# Side-chain swaps in a minibinder against Trichinella PDZ and LIM domain protein 5

The target was PDZ and LIM domain protein 5 from Trichinella.

Target sequence: MERPKHCASCWEKVTGKALMVDKKIYHENCFVCSTCSRPLDRYFQCNDFKNICNFCYVQLHKPKCQRCTKVIKEGRCMFASKYCYHEKCYACTDCLNSLHQSRPFLVNQQLYCQKHWPKAQEMAEWKKQK

Starting binder sequence: NYLSEEELEKAMKEIREEVEKEEGLSEEEKRKRLSELLEELLKRYKFKNVKLFFKNLKELAEEFGSFSVEIPFFPMKQYKKVEEQ

A model of the two together, with the target as the first chain:
Amino acid sequence: MERPKHCASCWEKVTGKALMVDKKIYHENCFVCSTCSRPLDRYFQCNDFKNICNFCYVQLHKPKCQRCTKVIKEGRCMFASKYCYHEKCYACTDCLNSLHQSRPFLVNQQLYCQKHWPKAQEMAEWKKQK
Amino acid sequence: NYLSEEELEKAMKEIREEVEKEEGLSEEEKRKRLSELLEELLKRYKFKNVKLFFKNLKELAEEFGSFSVEIPFFPMKQYKKVEEQ
């Protein structure tokens, strides 16, 4: 069985340096991210036809931290009340103490410890009156 | 070894059932068991719909309370350089 000789992207014949991806062949400049079109070095394969660079994969598929709004790429992720957080971000908004071993309280989508949530709740109710 | 959306939903149902059928667990112990099962799933499989996986995790947190999961670094594939004549 012969190796494929036409680029899977542009359908032109491939000679010289090329990239073998599974059973497909590409010109070096034709193997690009399906999302951003930048050349791929390392990649994720999302289905039979989509190859995605690390950046696009992270942006599209990894969860976003509710506190800092940045993507959680890897490591310990805290899930609470339909949100997720970096481990470092899972802390009281007022005192910054970790809530890892504490009950969290949510006031207007911000985390508080038991000591500080009552004042935060009072402030939130005051703002609703205006 | 990618789980389809249907296979993922089945796995989530099985995990919920496994946590709930274990008698004598406190709520904290259930959350710890949930974390263990989810981490095992993440170690063994990749998902065709990763957004759906994380959506399920957020729903579980609303149902069971807060828990944590170690998200592994997913290894990327590498092409093979060749020379064509």

All structures and binding effects described here came from computation rather than measurement.

## The binder's first strand and C-terminal tail

The first mutant, p.Phe67Asn with p.Glu83Asp, was predicted to impair binding severely. Binder Asn67 kept the backbone hydrogen bond to target Phe79 but lost the ring's packing, and nearby binder residues lost touch with target Ala80 and Lys82. Asp83 met target Gly16 just as the glutamate had. A polar amide may have suited the aromatic surface poorly, although the swaps were not tested separately.

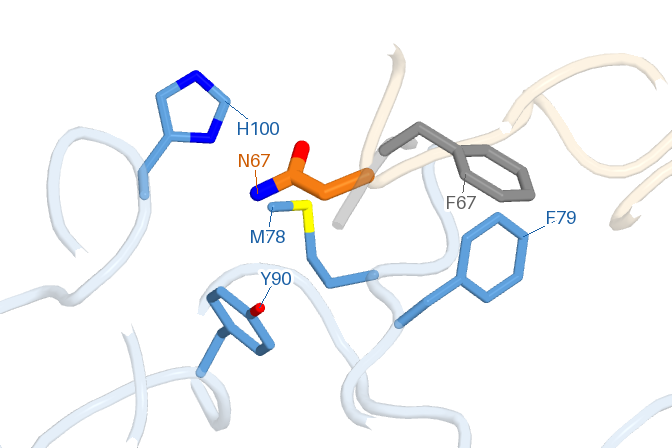
The p.Phe67Asn swap is shown with the old side chain in gray, the new one in orange, and target Met78, Phe79, Tyr90 and His100 in blue. Dashes in these pictures mark polar contacts in a single prediction; the text counts only contacts that most of the models share.

With p.Gln85Tyr, predicted binding was essentially unchanged. The glutamine had only grazed target Thr15, whereas the tyrosine hydrogen-bonded to target Arg3, Pro4 and Gly16 and lay against Val14, Ala18, Met20 and Ile25. These gains may have been offset by losses next door, including the salt bridge from binder Glu84 to target Arg3. The parent sequence was retained.

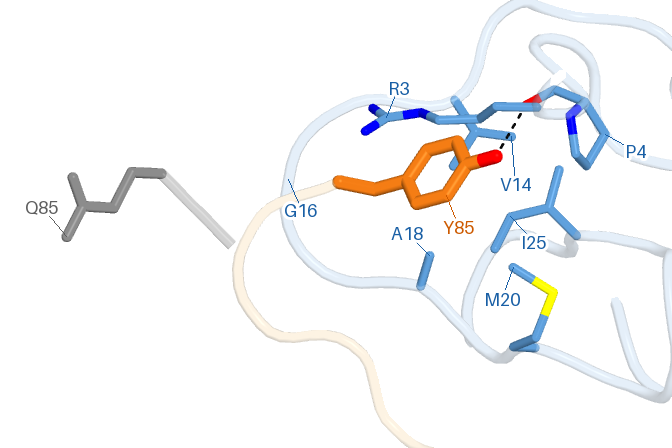
The p.Gln85Tyr swap is shown near target Arg3, Val14, Met20 and Ile25, with the old binder overlaid on the new pose.

## The third helix and the adjoining strand

The mutant combining p.Lys51Leu and p.Ala61Phe ranked far lower. Binder Leu51 settled against target Tyr57 and His61, and Phe61 added target Ser81 to the alanine's contacts with Phe79 and Ala80. However, binder Lys58 lost target Phe79, and Glu62 lost Lys82. The larger ring may have displaced the helix, but this pair could not assign the cause.

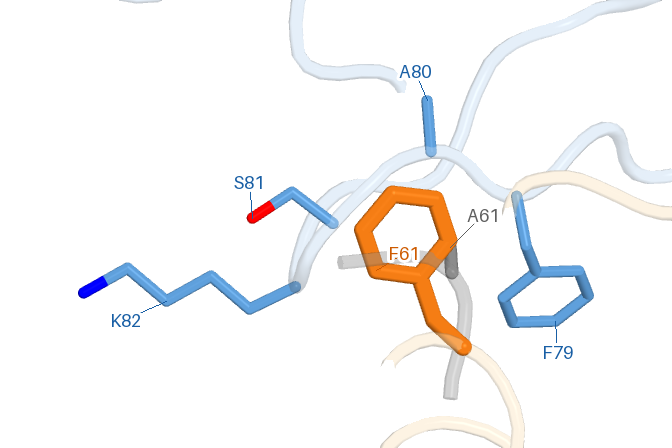
The p.Ala61Phe swap is shown beside target Phe79, Ala80, Ser81 and Lys82.

The swap p.Val69Asp was predicted to be strongly deleterious. Binder Val69 had paired its backbone with target Cys77 and rested against Phe79; with aspartate, the binder could not be placed reliably. Burying a charge against an aromatic ring is costly, and aspartate favors strands much less than valine does, so either property could have contributed.

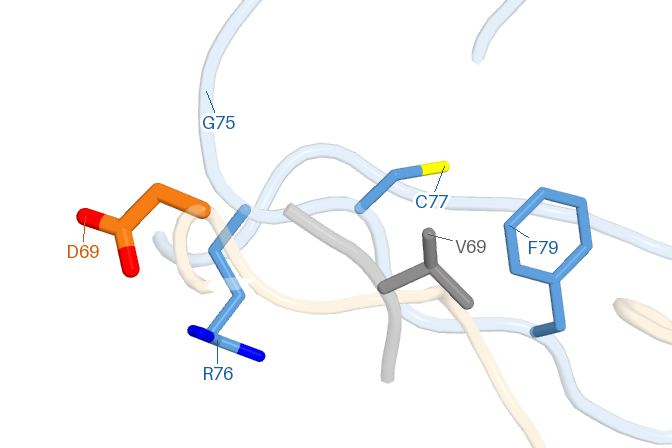
The p.Val69Asp mutant is overlaid on the earlier design's pose, near target Gly75, Arg76, Cys77 and Phe79.

Together, p.Glu39Leu and p.Val50Asn made the binder less likely to bind, by the model. Leucine at position 39, in the second helix, could not maintain the salt bridge to target Arg76, and binder Glu70 also lost part of its hold on that arginine. Asn50 traded packing against target His61 for a hydrogen bond to Tyr57. Either change could have accounted for the decline.

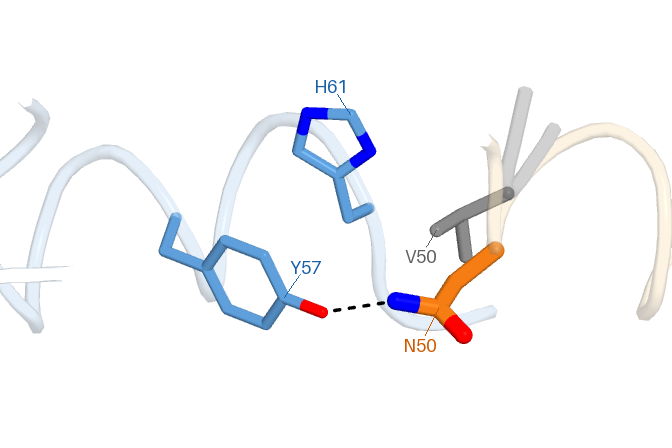
The p.Val50Asn swap is shown with target Tyr57 and His61.

## Contacts along the helix, loop and tail

Predicted binding was greatly reduced by p.Phe54Asn with p.Glu84Lys. Binder Phe54 had lain against target Pro63 and Phe79, whereas asparagine only brushed Pro63. Lys84 preserved the glutamate's packing and backbone bond but put a positive charge beside target Arg3 in place of a salt bridge. Lost hydrophobic contact and charge repulsion were both plausible causes.

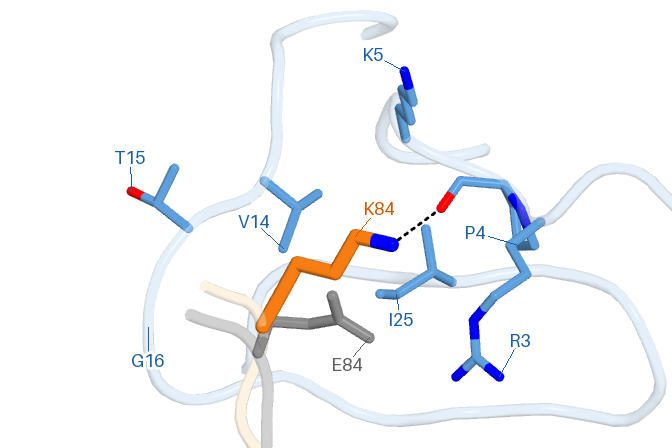
The p.Glu84Lys swap is shown among target Arg3, Lys5, Val14, Thr15, Gly16 and Ile25.

The pair p.Ile71Gln and p.Glu84Gly ranked far below the parent sequence. Binder Ile71 had contacted target Glu74 and Cys77 and formed a backbone bond with Gly75, while Glu84 had engaged target Arg3, Val14, Thr15, Gly16 and Ile25. The mutant gave no dependable arrangement of the complex, so the losses could not be traced. A more polar loop residue and a more flexible tail may each have loosened it.

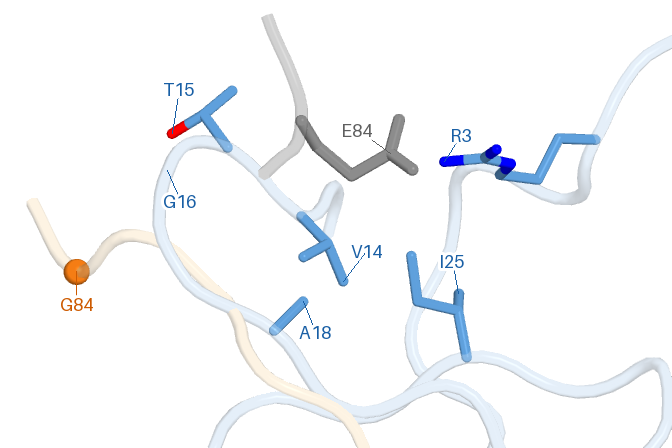
The p.Glu84Gly swap is shown near target Arg3, Val14, Thr15 and Ile25, with the mutant overlaid on the earlier design's pose.

On its own, p.Lys77Phe was predicted to impair binding. Binder Lys77 had lain along target Tyr43 and Gln45, bonding to the backbone of the former and hydrogen-bonding to the latter. Phenylalanine met target Asn54 instead, the binder shifted, and its Phe54 lost target Phe79. This suggested that the flexible, polar lysine helped hold the binder in register.

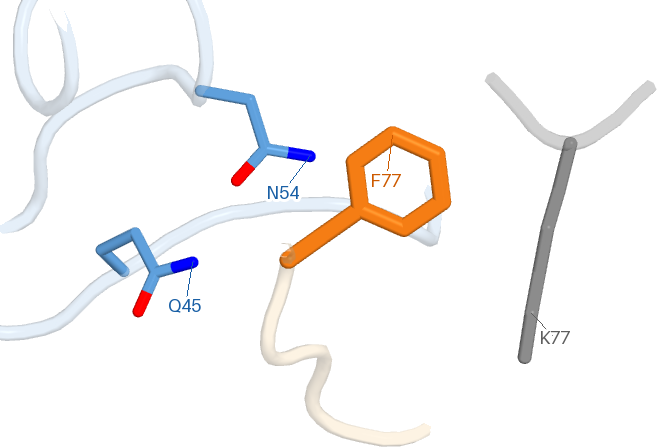
The p.Lys77Phe swap is shown near target Gln45 and Asn54, with the old binder overlaid on the new pose.

## The ends of the third helix

The swap p.Phe47Pro was predicted to improve binding. Neither residue touched the target consistently. Binder Lys51 gained contact with target His61, while Ile71 lost target Cys77 and Phe74 lost Lys62, so the contacts did not readily explain the result. Proline is often well tolerated at the start of a helix and may have steadied this one. The mutant became the parent sequence.

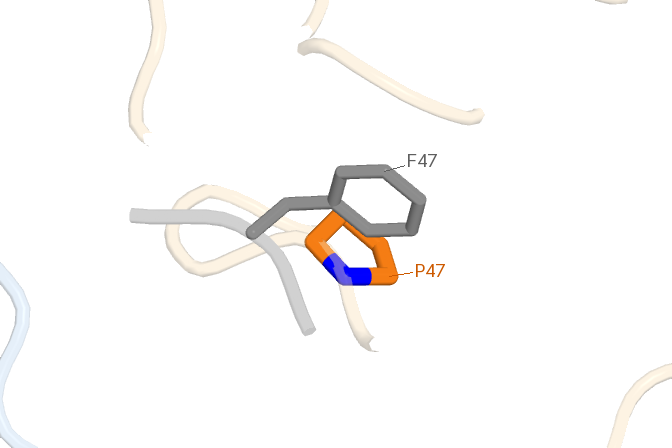
The p.Phe47Pro swap is shown with the old binder overlaid on the new pose and no target residue near enough to draw.

Introduced alone into this parent sequence, p.Ala61Phe made binding much less likely, by the model. Binder Ala61 had fitted against target Phe79 and Ala80, and with phenylalanine the placement of the binder became uncertain. Together with the earlier mutant carrying this swap, the result suggested too little room for a large ring.

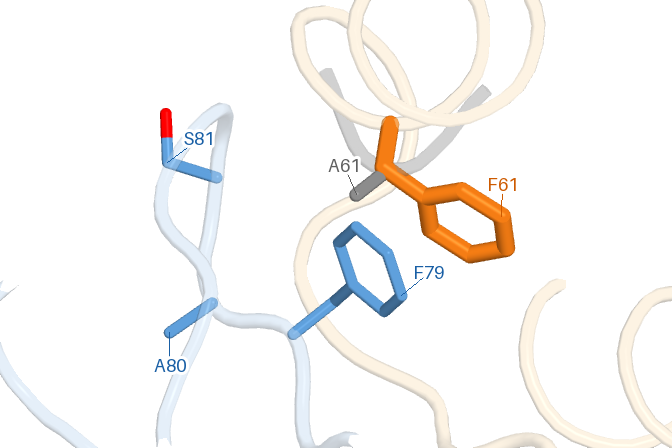
The p.Ala61Phe swap is shown against target Phe79, Ala80 and Ser81.

The mutant carrying p.Lys48Ser and p.Ser66Pro ranked higher. Binder Lys48 had only skimmed target Gln45, whereas serine sat against Cys46, and neighboring Pro47 now touched and hydrogen-bonded to target Tyr57. Pro66 replaced the serine's contact with target Ala80 with glancing ones around Met78 to Ala80 and Tyr90. Closer seating of the helix or a stiffer turn after it may have helped, but neither swap could be credited alone. Both were carried forward in the new parent sequence.

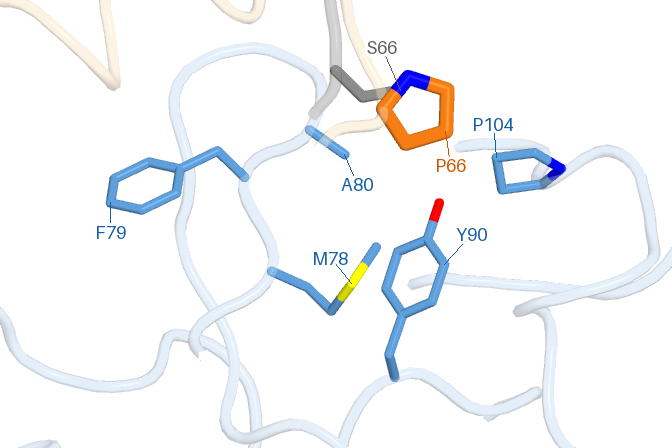
The p.Ser66Pro swap is shown near target Met78, Phe79, Ala80, Tyr90 and Pro104.

## The surfaces around target Arg42, Arg76 and Phe79

Combining p.Met76Tyr with p.Gln78Asn was predicted to be neutral, and neither was adopted. Binder Tyr76 still lay against target Arg42 and Phe44 and added a hydrogen bond to Arg42, but lacked the methionine's contacts with Tyr43 and Asn54. The shorter Asn78 lost the glutamine's hydrogen bonds to target Asp41 and Arg42. The effects may have cancelled, or both may have been small.

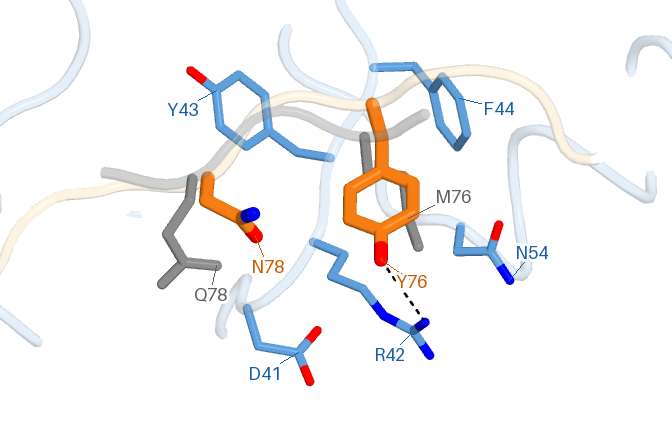
The p.Met76Tyr and p.Gln78Asn swaps are shown with target Asp41, Arg42, Tyr43, Phe44 and Asn54.

With p.Glu70Ser and p.Val82Gln, predicted binding was reduced. Binder Ser70 could hydrogen-bond to target Arg76 but offered neither the salt bridge nor the packing of glutamate. In the second strand, Gln82 lost the valine's backbone pairing and packing with target Ala18. Both strands gave up contacts, and their shares of the effect were unresolved.

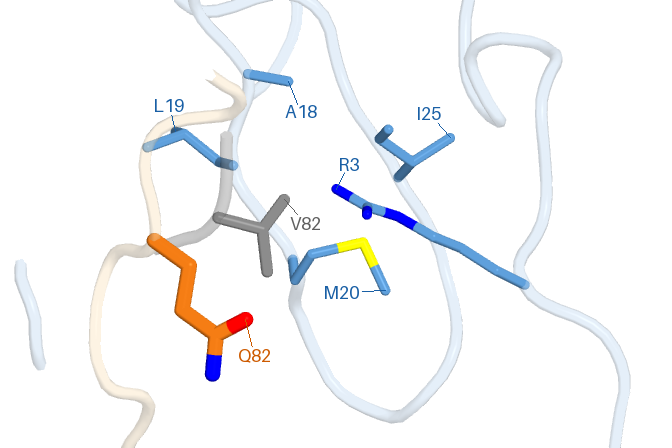
The p.Val82Gln swap is shown near target Arg3, Ala18, Leu19, Met20 and Ile25.

The p.Glu39Tyr mutant ranked lower than the parent sequence. Like leucine earlier, tyrosine removed the salt bridge to target Arg76 and found no lasting contact in its place. Binder Pro47 and Ser48 also lost their target contacts. Both uncharged replacements were consistent with a preference for an acid at this position.

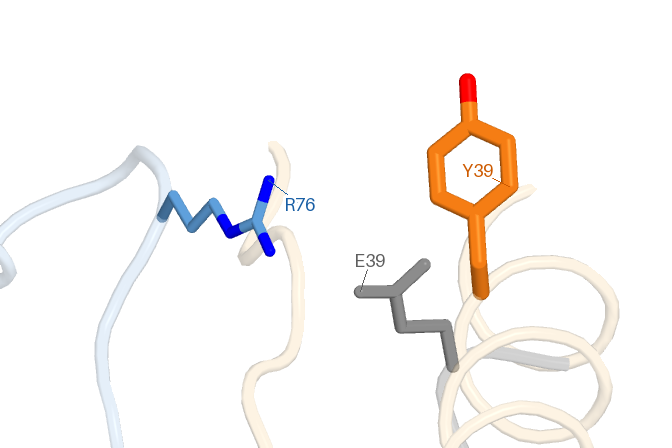
The p.Glu39Tyr swap is shown with target Arg76.

Predicted binding was about the same after p.Phe67Leu, which was not retained. Binder Leu67 kept the backbone bond to target Phe79 while losing side-chain packing against it, just as asparagine had. The ring therefore appeared dispensable. Leucine's nonpolar character might explain the difference from the asparagine mutant, although that one also carried p.Glu83Asp.

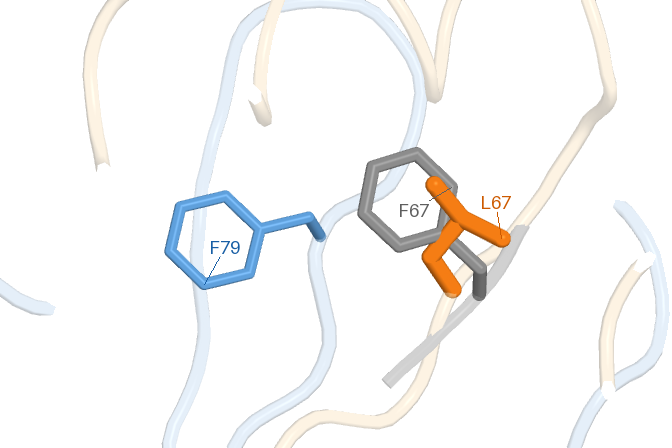
The p.Phe67Leu swap is shown beside target Phe79.

The pairing of p.Glu22Ala and p.Gln78Pro was predicted to be deleterious. Binder position 22 stayed clear of the target with either residue. Pro78 lost the hydrogen bonds to target Asp41 and Arg42 and only grazed Tyr43. Because the Asn78 mutant had lost those bonds without penalty, proline's backbone constraint offered another explanation, though an indirect effect of Ala22 was not excluded.

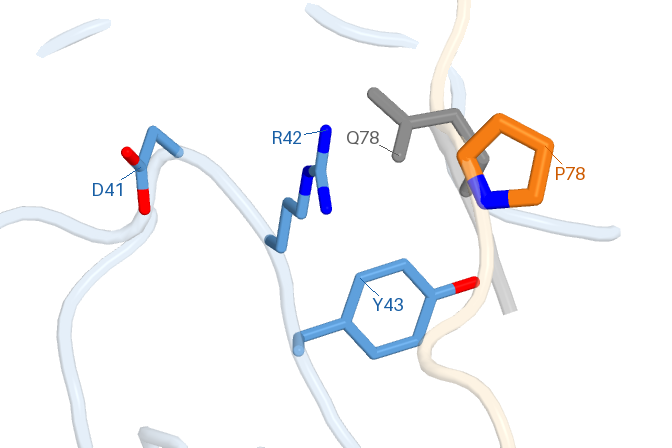
The p.Gln78Pro swap is shown near target Asp41, Arg42 and Tyr43.

## The resulting complex

The best design carried p.Phe47Pro, p.Lys48Ser and p.Ser66Pro. It ranked far higher than the starting binder, and its interface was predicted with confidence.

Final binder sequence: NYLSEEELEKAMKEIREEVEKEEGLSEEEKRKRLSELLEELLKRYKPSNVKLFFKNLKELAEEFGPFSVEIPFFPMKQYKKVEEQ

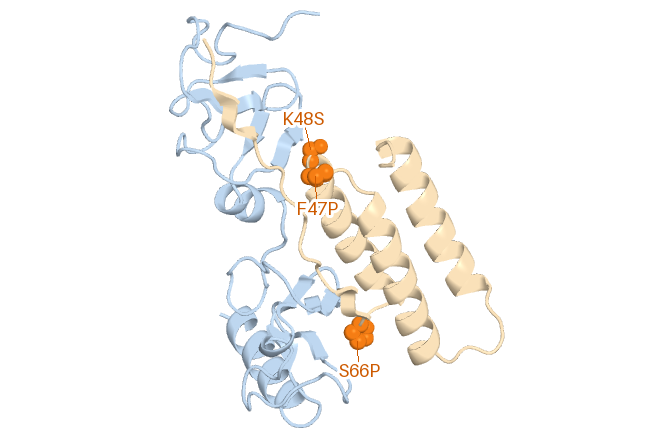
The whole final complex is shown with the target in pale blue, the binder in pale orange, and side chains that differ from the start as orange spheres.

## What the predictions favored

The predictions favored a binder that paired backbones with two stretches of the target: binder residues 67 to 71 with target Gly75 to Phe79, and binder residues 80 to 84 with target Gly16 to Met20. Target Phe79 was best covered by nonpolar side chains, notably binder Phe54, Leu57 and Val69, with a small residue at 61 and phenylalanine or leucine at 67.

Acids were preferred opposite the target's arginines: binder Glu39 and Glu70 at Arg76, and Glu84 at Arg3, although the evidence for Glu70 and Glu84 came from paired swaps. Between the strands, the favored loop kept Ile71 and a flexible, polar Lys77 along target Tyr43 and Gln45. The gains came at the ends of the third helix, from Pro47 and from Ser48 together with Pro66.

The clearest things to avoid were bulk at binder position 61, an acid at 69, and aromatic replacements at 39 or 77. Paired swaps also cautioned against polar residues at 54, 67, 71 and 82, proline at 78, and lysine or glycine at 84. Extra contacts alone, as with Tyr85, did not ensure better predicted binding.